Side-chain replacements in a minibinder for a bacterial monooxygenase

The target was a bacterial monooxygenase.

Target sequence: MTEGPTLLIFDFPARPPGGPEQVAALRALAKDIAAEPGLLWKIWTESAEEKRAGGVYLFRSRAAAEAYHARHAARLAKAGITEIEATYRDVNETLSRVTRAPLG

Starting binder sequence: HLSPGELSELEKLKQYKQKLAVGYAVSDDKAKQAADAGDADADKYYRDKMRAVEQLFIDMGDKVDDIYYYLFMFLNQ

Co-folded model of the target and the binder:
């Protein structure tokens, strides 16, 4: 089991937010995610052209990333959403620091 | 196995919960705006609305955290 920093990448179908309710919803989600145990940061990603949204998350450990993913996937399945693509990557810390990645 | 009528009622319930979750998020924004303006009465009003949504989710057999998954669903429509 890898104990070092882990990148989790989500990608899923989405539309750009169209109004103040969508903006409020995004802000509430961001506040909730910001409190996630073991999360160092999230870069929110989007493609209006492809109608996709997602995020690149850096977690302190693989275990923290897996716990988040398991909880999130279970709640999405309860709400009927099953089309989330998730990718895990170990972080090459030495090379990433040369290029100034914010690994904490 | 759900009938077509049961599937329709399930979808209506999901849409109702999404509307509640959106109202929660909007009230959170308005509470923050009120707090930033020093308007304690408006701040309390919007926080009370948030608590009411939390209680409605609990009454429906959900958890308060489920609000965030309905916000996610809303954003992906």
């Amino acid at each position: 089991m890898t104990e070092g920093p882990t990148l989790l990448i989500f990608d899923f179908p989405a539309r750009p937010p169209g109004g103040p309710e969508q903006v409020a919803a995004l802000r509430a989600l961001a506040k909730d995610i910001a409190a996630e145990p073991g999360l160092l940061w999230k870069i929110w990603t989007e493609s209006a052209e492809e109608k996709r949204a997602g995020g690149v998350y850096l977690f302190r450990s693989r275990a923290a990333a897996e716990a988040y993913h398991a909880r999130h996937a279970a709640r999405l399945a309860k709400a009927g959403i099953t089309e989330i693509e998730a990718t895990y990557r170990d972080v090459n810390e030495t090379l990433s620091r040369v290029t100034r990645a914010p690994l904490g | 196995h759900l009938s077509p009528g049961e599937l329709s009622e399930l979808e209506k319930l999901k849409q109702y919960k999404q509307k509640l979750a959106v109202g929660y998020a909007v009230s959170d924004d308005k509470a923050k705006q009120a707090a930033d303006a020093g308007d304690a009465d408006a701040d309390k009003y919007y926080r009370d609305k948030m608590r009411a949504v939390e209680q409605l989710f609990i009454d429906m057999g959900d958890k308060v955290d489920d609000i965030y998954y309905y916000l996610f669903m809303f954003l992906n429509q």

Every structure and effect described here came from computational prediction, not measurement.

The first design carried Tyr69Val and was expected to be a much stronger binder than the start. On the binder's third helix, Tyr69 had rested against target Arg75, whereas valine also reached target Lys78 and Ala79. An aliphatic side chain probably fitted this helical surface better than a bulky ring. This design became the template, the best so far and the basis for further replacements.

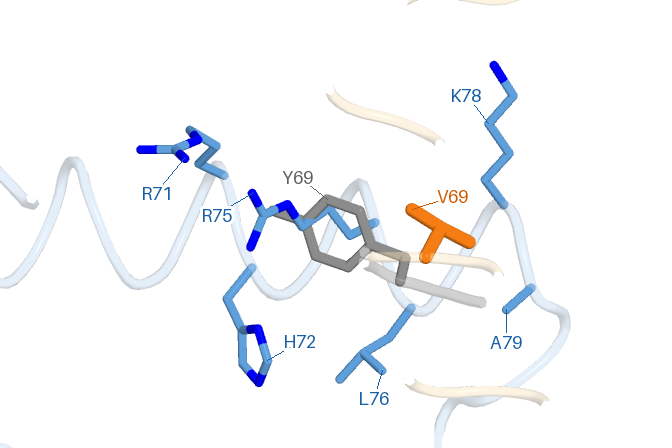
Tyr69Val is shown near target Arg75, Lys78 and Ala79, with the old side chain gray, the new one orange and target residues blue. In every panel, a dashed line is a polar contact in that particular model; the discussion ignores those that don't recur across predictions.

Val26Thr and Phe72Leu together gave a design predicted to bind more strongly than the template. On the first helix, binder position 26 only grazed target Glu21 and Ala24 with either residue. Binder position 72 kept target Leu76 but exchanged target Phe12 and Ile81 for Leu29 and Arg75. Leucine may have settled better into this largely nonpolar patch, although neither replacement was tested alone. Both entered the template.

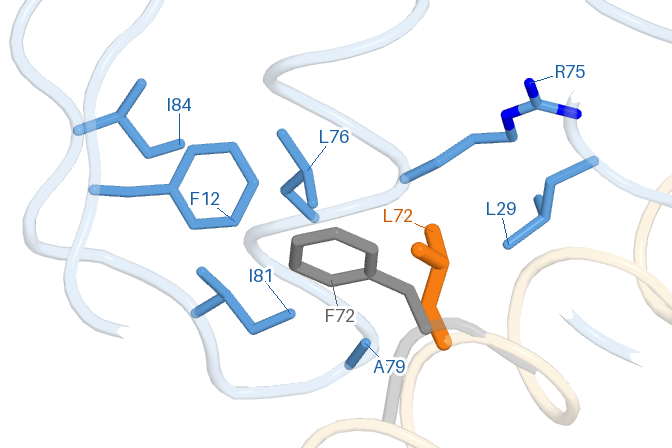
Phe72Leu is shown among target Phe12, Leu29, Arg75, Leu76 and Ile81.

With Val22His and Asp28Trp, both on the first helix, a much weaker binder was expected. Histidine lost valine's contact with target Glu21. Tryptophan lay against target Arg27 and Lys31 but could not replace aspartate's salt bridge, a pairing of opposite charges, with that lysine. Either loss could have mattered, and the template was retained.

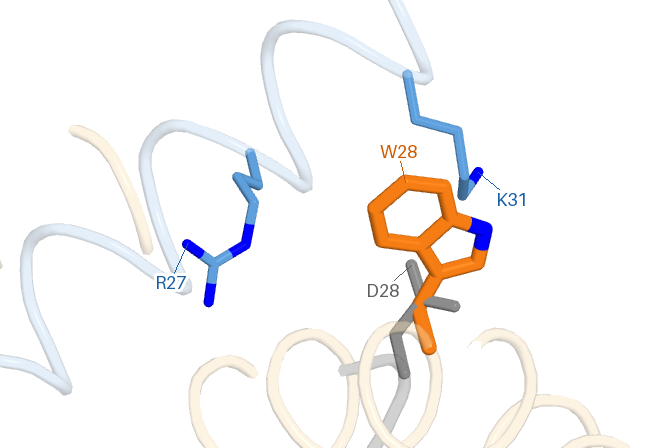
Asp28Trp is shown beside target Arg27 and Lys31.

Ala25Met was predicted to weaken binding greatly. The binder's alanine had sat against target Ala24, while methionine met target Ala28, Leu29 and Asp32. Neighboring contacts shifted too: binder Asp28 lost its salt bridge, and binder Asp29 switched from target Arg27 to Lys31. The longer side chain apparently displaced the first helix, and it was not kept.

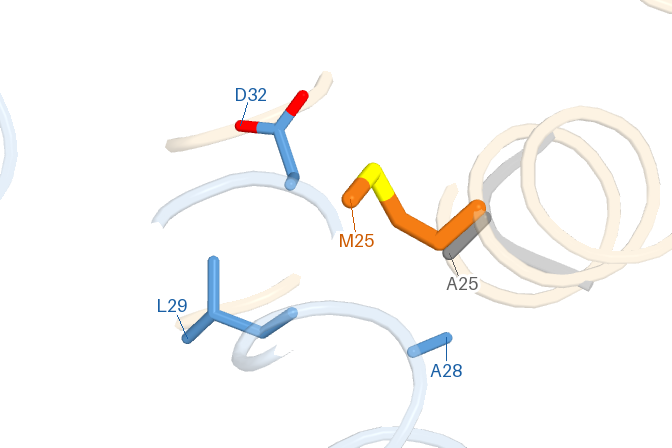
Ala25Met is shown near target Ala28, Leu29 and Asp32, with the old binder overlaid on the new pose.

The Tyr68Asp design was expected to be a much weaker binder. On the third helix, tyrosine had covered target Ala28, Leu29 and Asp32. Aspartate brought a negative charge close to target Asp32, and although it paired with target Arg75, binder Asp65 lost its own bridge to that arginine. Charge repulsion and poorer nonpolar packing were plausible causes, and tyrosine stayed.

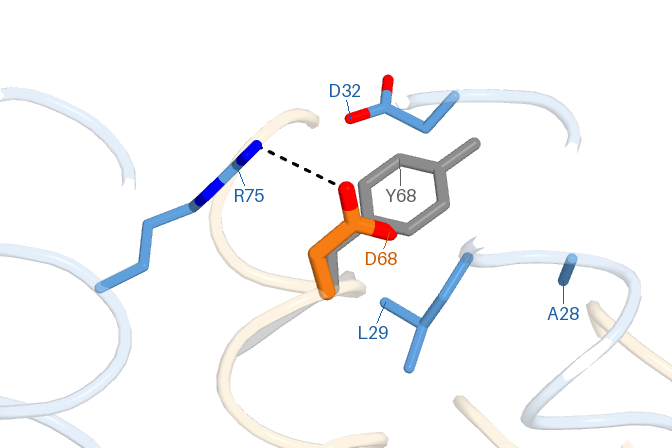
Tyr68Asp is shown with target Ala28, Leu29, Asp32 and Arg75.

Combining Asp29Leu and Lys32Asp on the first helix yielded a binder expected to be stronger. Binder Leu29 stayed against target Arg27, though without the former salt bridge. At binder position 32, lysine had only brushed the similarly charged target Lys31, whereas aspartate bridged to both that lysine and target Arg27. Relocating the negative charge probably suited this basic pair, but the two contributions could not be separated. This design became the template.

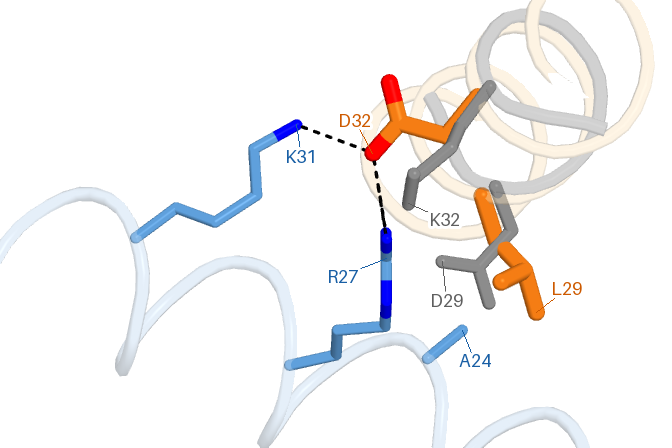
Asp29Leu and Lys32Asp are shown near target Ala24, Arg27 and Lys31.

Leu71Phe led to weaker predicted binding. The ring kept leucine's contact with target Ala25 and added target Ala28, but binder Phe74, about a turn along the third helix, lost its contact with target Ala25. The extra bulk may have disturbed its neighbor's packing, so an added contact was not necessarily a gain. Leucine was retained.

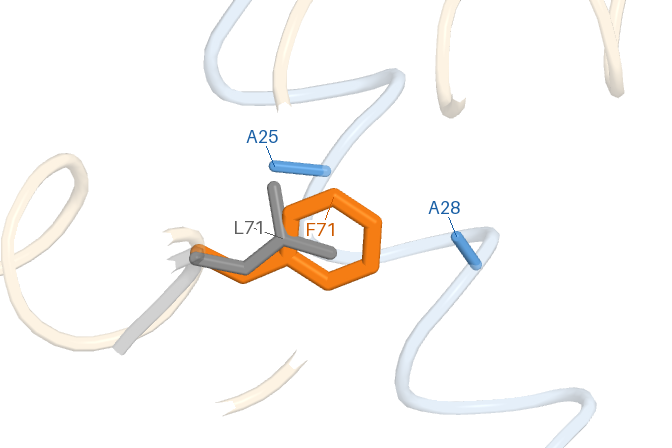
Leu71Phe is shown beside target Ala25 and Ala28.

A design with Met73Tyr and Leu75Ser was expected to bind more weakly. Tyrosine hardly reached target Ala79, against which methionine had rested. Binder Leu75 had spanned target Gln22, Ala25 and Leu26, while serine packed only against the last and hydrogen-bonded to the glutamine's backbone. Reduced nonpolar contact at either site could have explained the result. Neither replacement was carried forward.

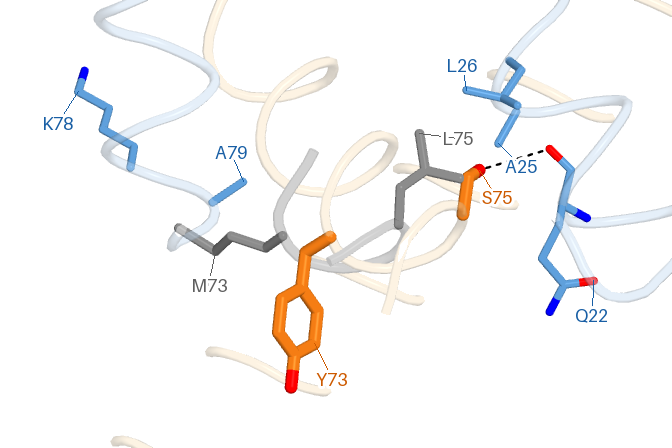
Leu75Ser and Met73Tyr are shown with target Gln22, Ala25, Leu26 and Ala79.

Val69Met left expected binding about the same. Methionine still touched target Arg75 and Lys78 but not Ala79. Nearby, binder Asp66 lost its salt bridge to target Lys78, and binder Asn76 gained a hydrogen bond to the backbone of target Ala79. The site seemed to accept a longer side chain when it was flexible. The template kept valine.

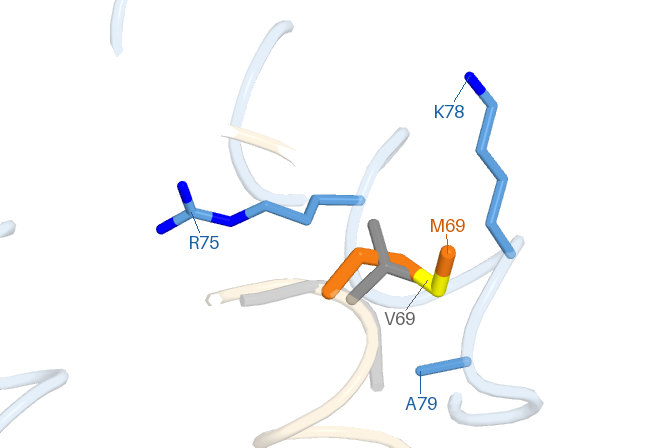
Val69Met is shown near target Arg75, Lys78 and Ala79.

Asp43Glu with Leu72Tyr was predicted to bind about as well as the template. Binder position 43, on the second helix, had no lasting target contact in either form. Tyrosine preserved leucine's contacts with target Leu29 and Leu76 and traded target Arg75 for His72. A ring therefore appeared tolerable here, which cautioned against crediting the earlier gain simply to removing phenylalanine. The template was unchanged.

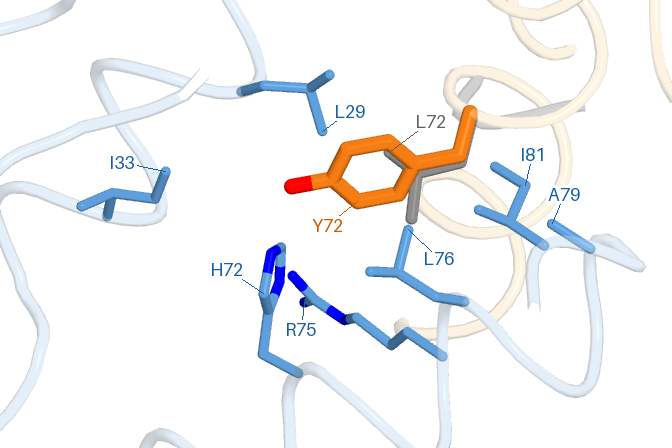
Leu72Tyr is shown among target Leu29, His72, Arg75 and Leu76.

For Leu29Val paired with Leu75Asp, the expectation was a weaker binder. Binder position 29 moved its contact from target Arg27 to Ala24. Binder Asp75 hydrogen-bonded to target Gln22 and still touched target Leu26, but no longer covered target Ala25. As with serine, polar bonds may not have repaid the loss of leucine's nonpolar surface, though both designs included a second replacement. The pair was set aside.

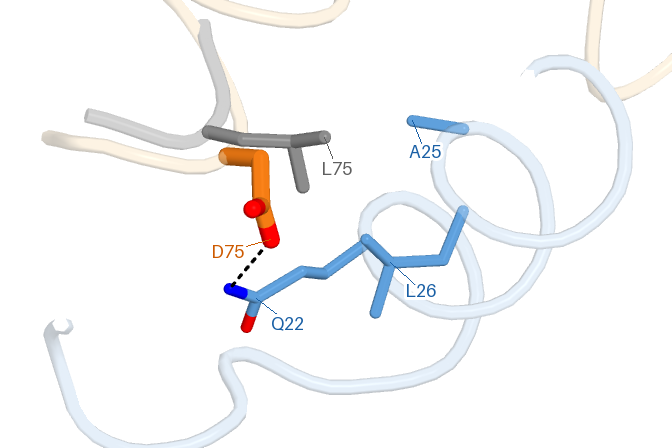
Leu75Asp is shown beside target Gln22, Ala25 and Leu26.

Asp66Ser and Phe74Val together lowered the predicted binding strength. Serine gave up the salt bridge to target Lys78. Binder Phe74 had lain across target Glu21, Gln22 and Ala25, whereas valine only skimmed the glutamine. Because the same bridge had vanished without evident cost in the Val69Met design, the missing ring was the likelier cause. Neither replacement was adopted.

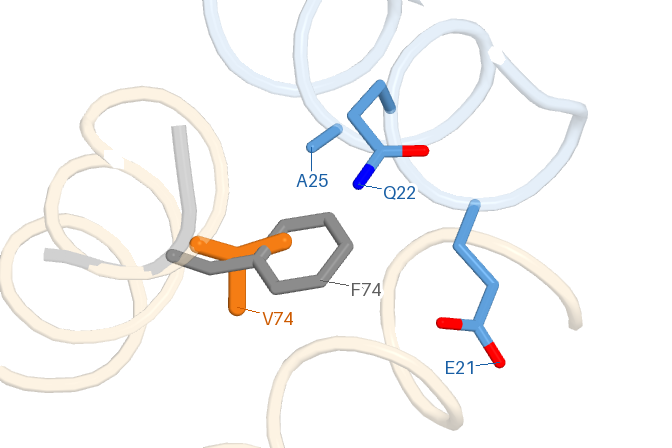
Phe74Val is shown with target Glu21, Gln22 and Ala25.

The design bearing Tyr68Val and Met73Val was expected to be a comparable binder to the template. Binder Val68 held on to target Asp32 and Arg75 while losing target Leu29, and binder Val73 still met target Ala79. This suggested that aspartate's earlier trouble at binder position 68 came more from its charge than from the absent ring. The template stayed as it was.

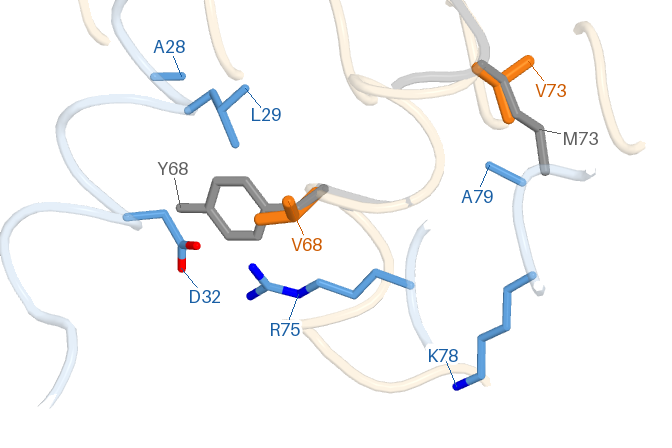
Tyr68Val and Met73Val are shown near target Leu29, Asp32, Arg75 and Ala79.

Val22Thr plus Val69Ile made little difference to predicted binding. Threonine lost the contact with target Glu21, and isoleucine touched target Arg75 and Lys78 but not Ala79. The salt bridges from binder Asp65 and Asp66 to that arginine and lysine also disappeared. These contacts thus seemed dispensable, which pointed tentatively to Asp28Trp as the costly partner of Val22His. Both valines were retained.

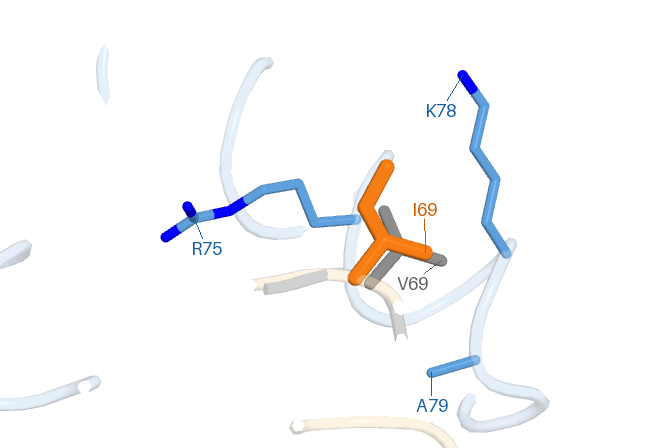
Val69Ile is shown beside target Arg75, Lys78 and Ala79.

Ala25Leu produced what was expected to be a much weaker binder. Leucine lost alanine's contact with target Ala24 and scarcely reached target Ala28. Binder Leu29 and Asp32 both came away from target Arg27, breaking a salt bridge. Like methionine, leucine seemed too large to let the first helix sit closely, and alanine stayed.

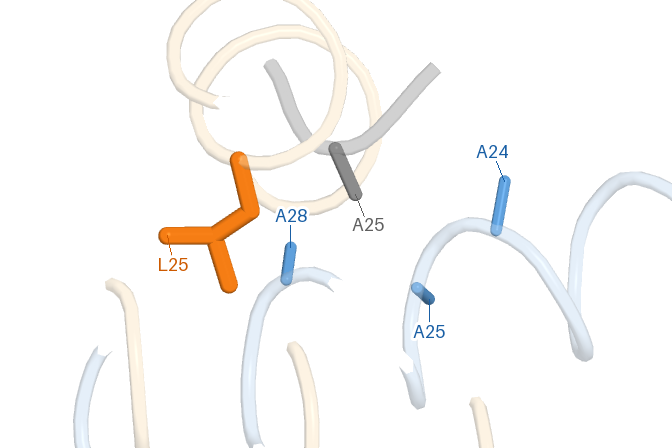
Ala25Leu is shown with target Ala24, Ala25 and Ala28.

With Thr26Phe, expected binding was essentially unchanged. Threonine had only grazed target Glu21 and Ala24, while phenylalanine lay against both and against target Pro20. The contacts did not explain why this added packing brought no benefit. The template kept threonine.

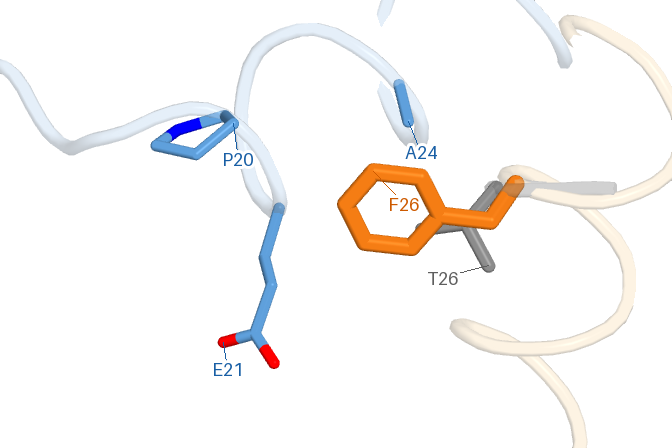
Thr26Phe is shown near target Pro20, Glu21 and Ala24.

The best design overall combined Val26Thr, Asp29Leu, Lys32Asp, Tyr69Val and Phe72Leu, and was expected to be a much stronger binder than the start.

Final binder sequence: HLSPGELSELEKLKQYKQKLAVGYATSDLKADQAADAGDADADKYYRDKMRAVEQLFIDMGDKVDDIYVYLLMFLNQ

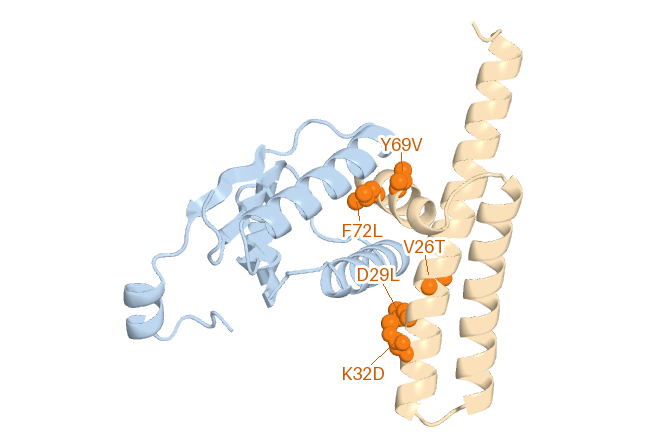
The whole final complex is shown with the target pale blue, the binder pale orange and side chains that differ from the start as orange spheres.

Taken together, the predictions favored a largely nonpolar face on the binder's third helix. The clearest gain came at binder position 69, where valine far outdid tyrosine, and methionine or isoleucine appeared to serve similarly. Leucine was preferred to phenylalanine at 71. Paired replacements suggested keeping Phe74 and Leu75, and allowed tyrosine or valine at 68, leucine or tyrosine at 72, and methionine or valine at 73.

On the binder's first helix, the predictions favored a small alanine at 25 and, less certainly, aspartates at 28 and 32 with leucine at 29, facing target Arg27 and Lys31. They argued most clearly against bulk at binder position 25 and negative charge at 68, and more tentatively against tryptophan at 28, a small residue at 74 or a polar one at 75.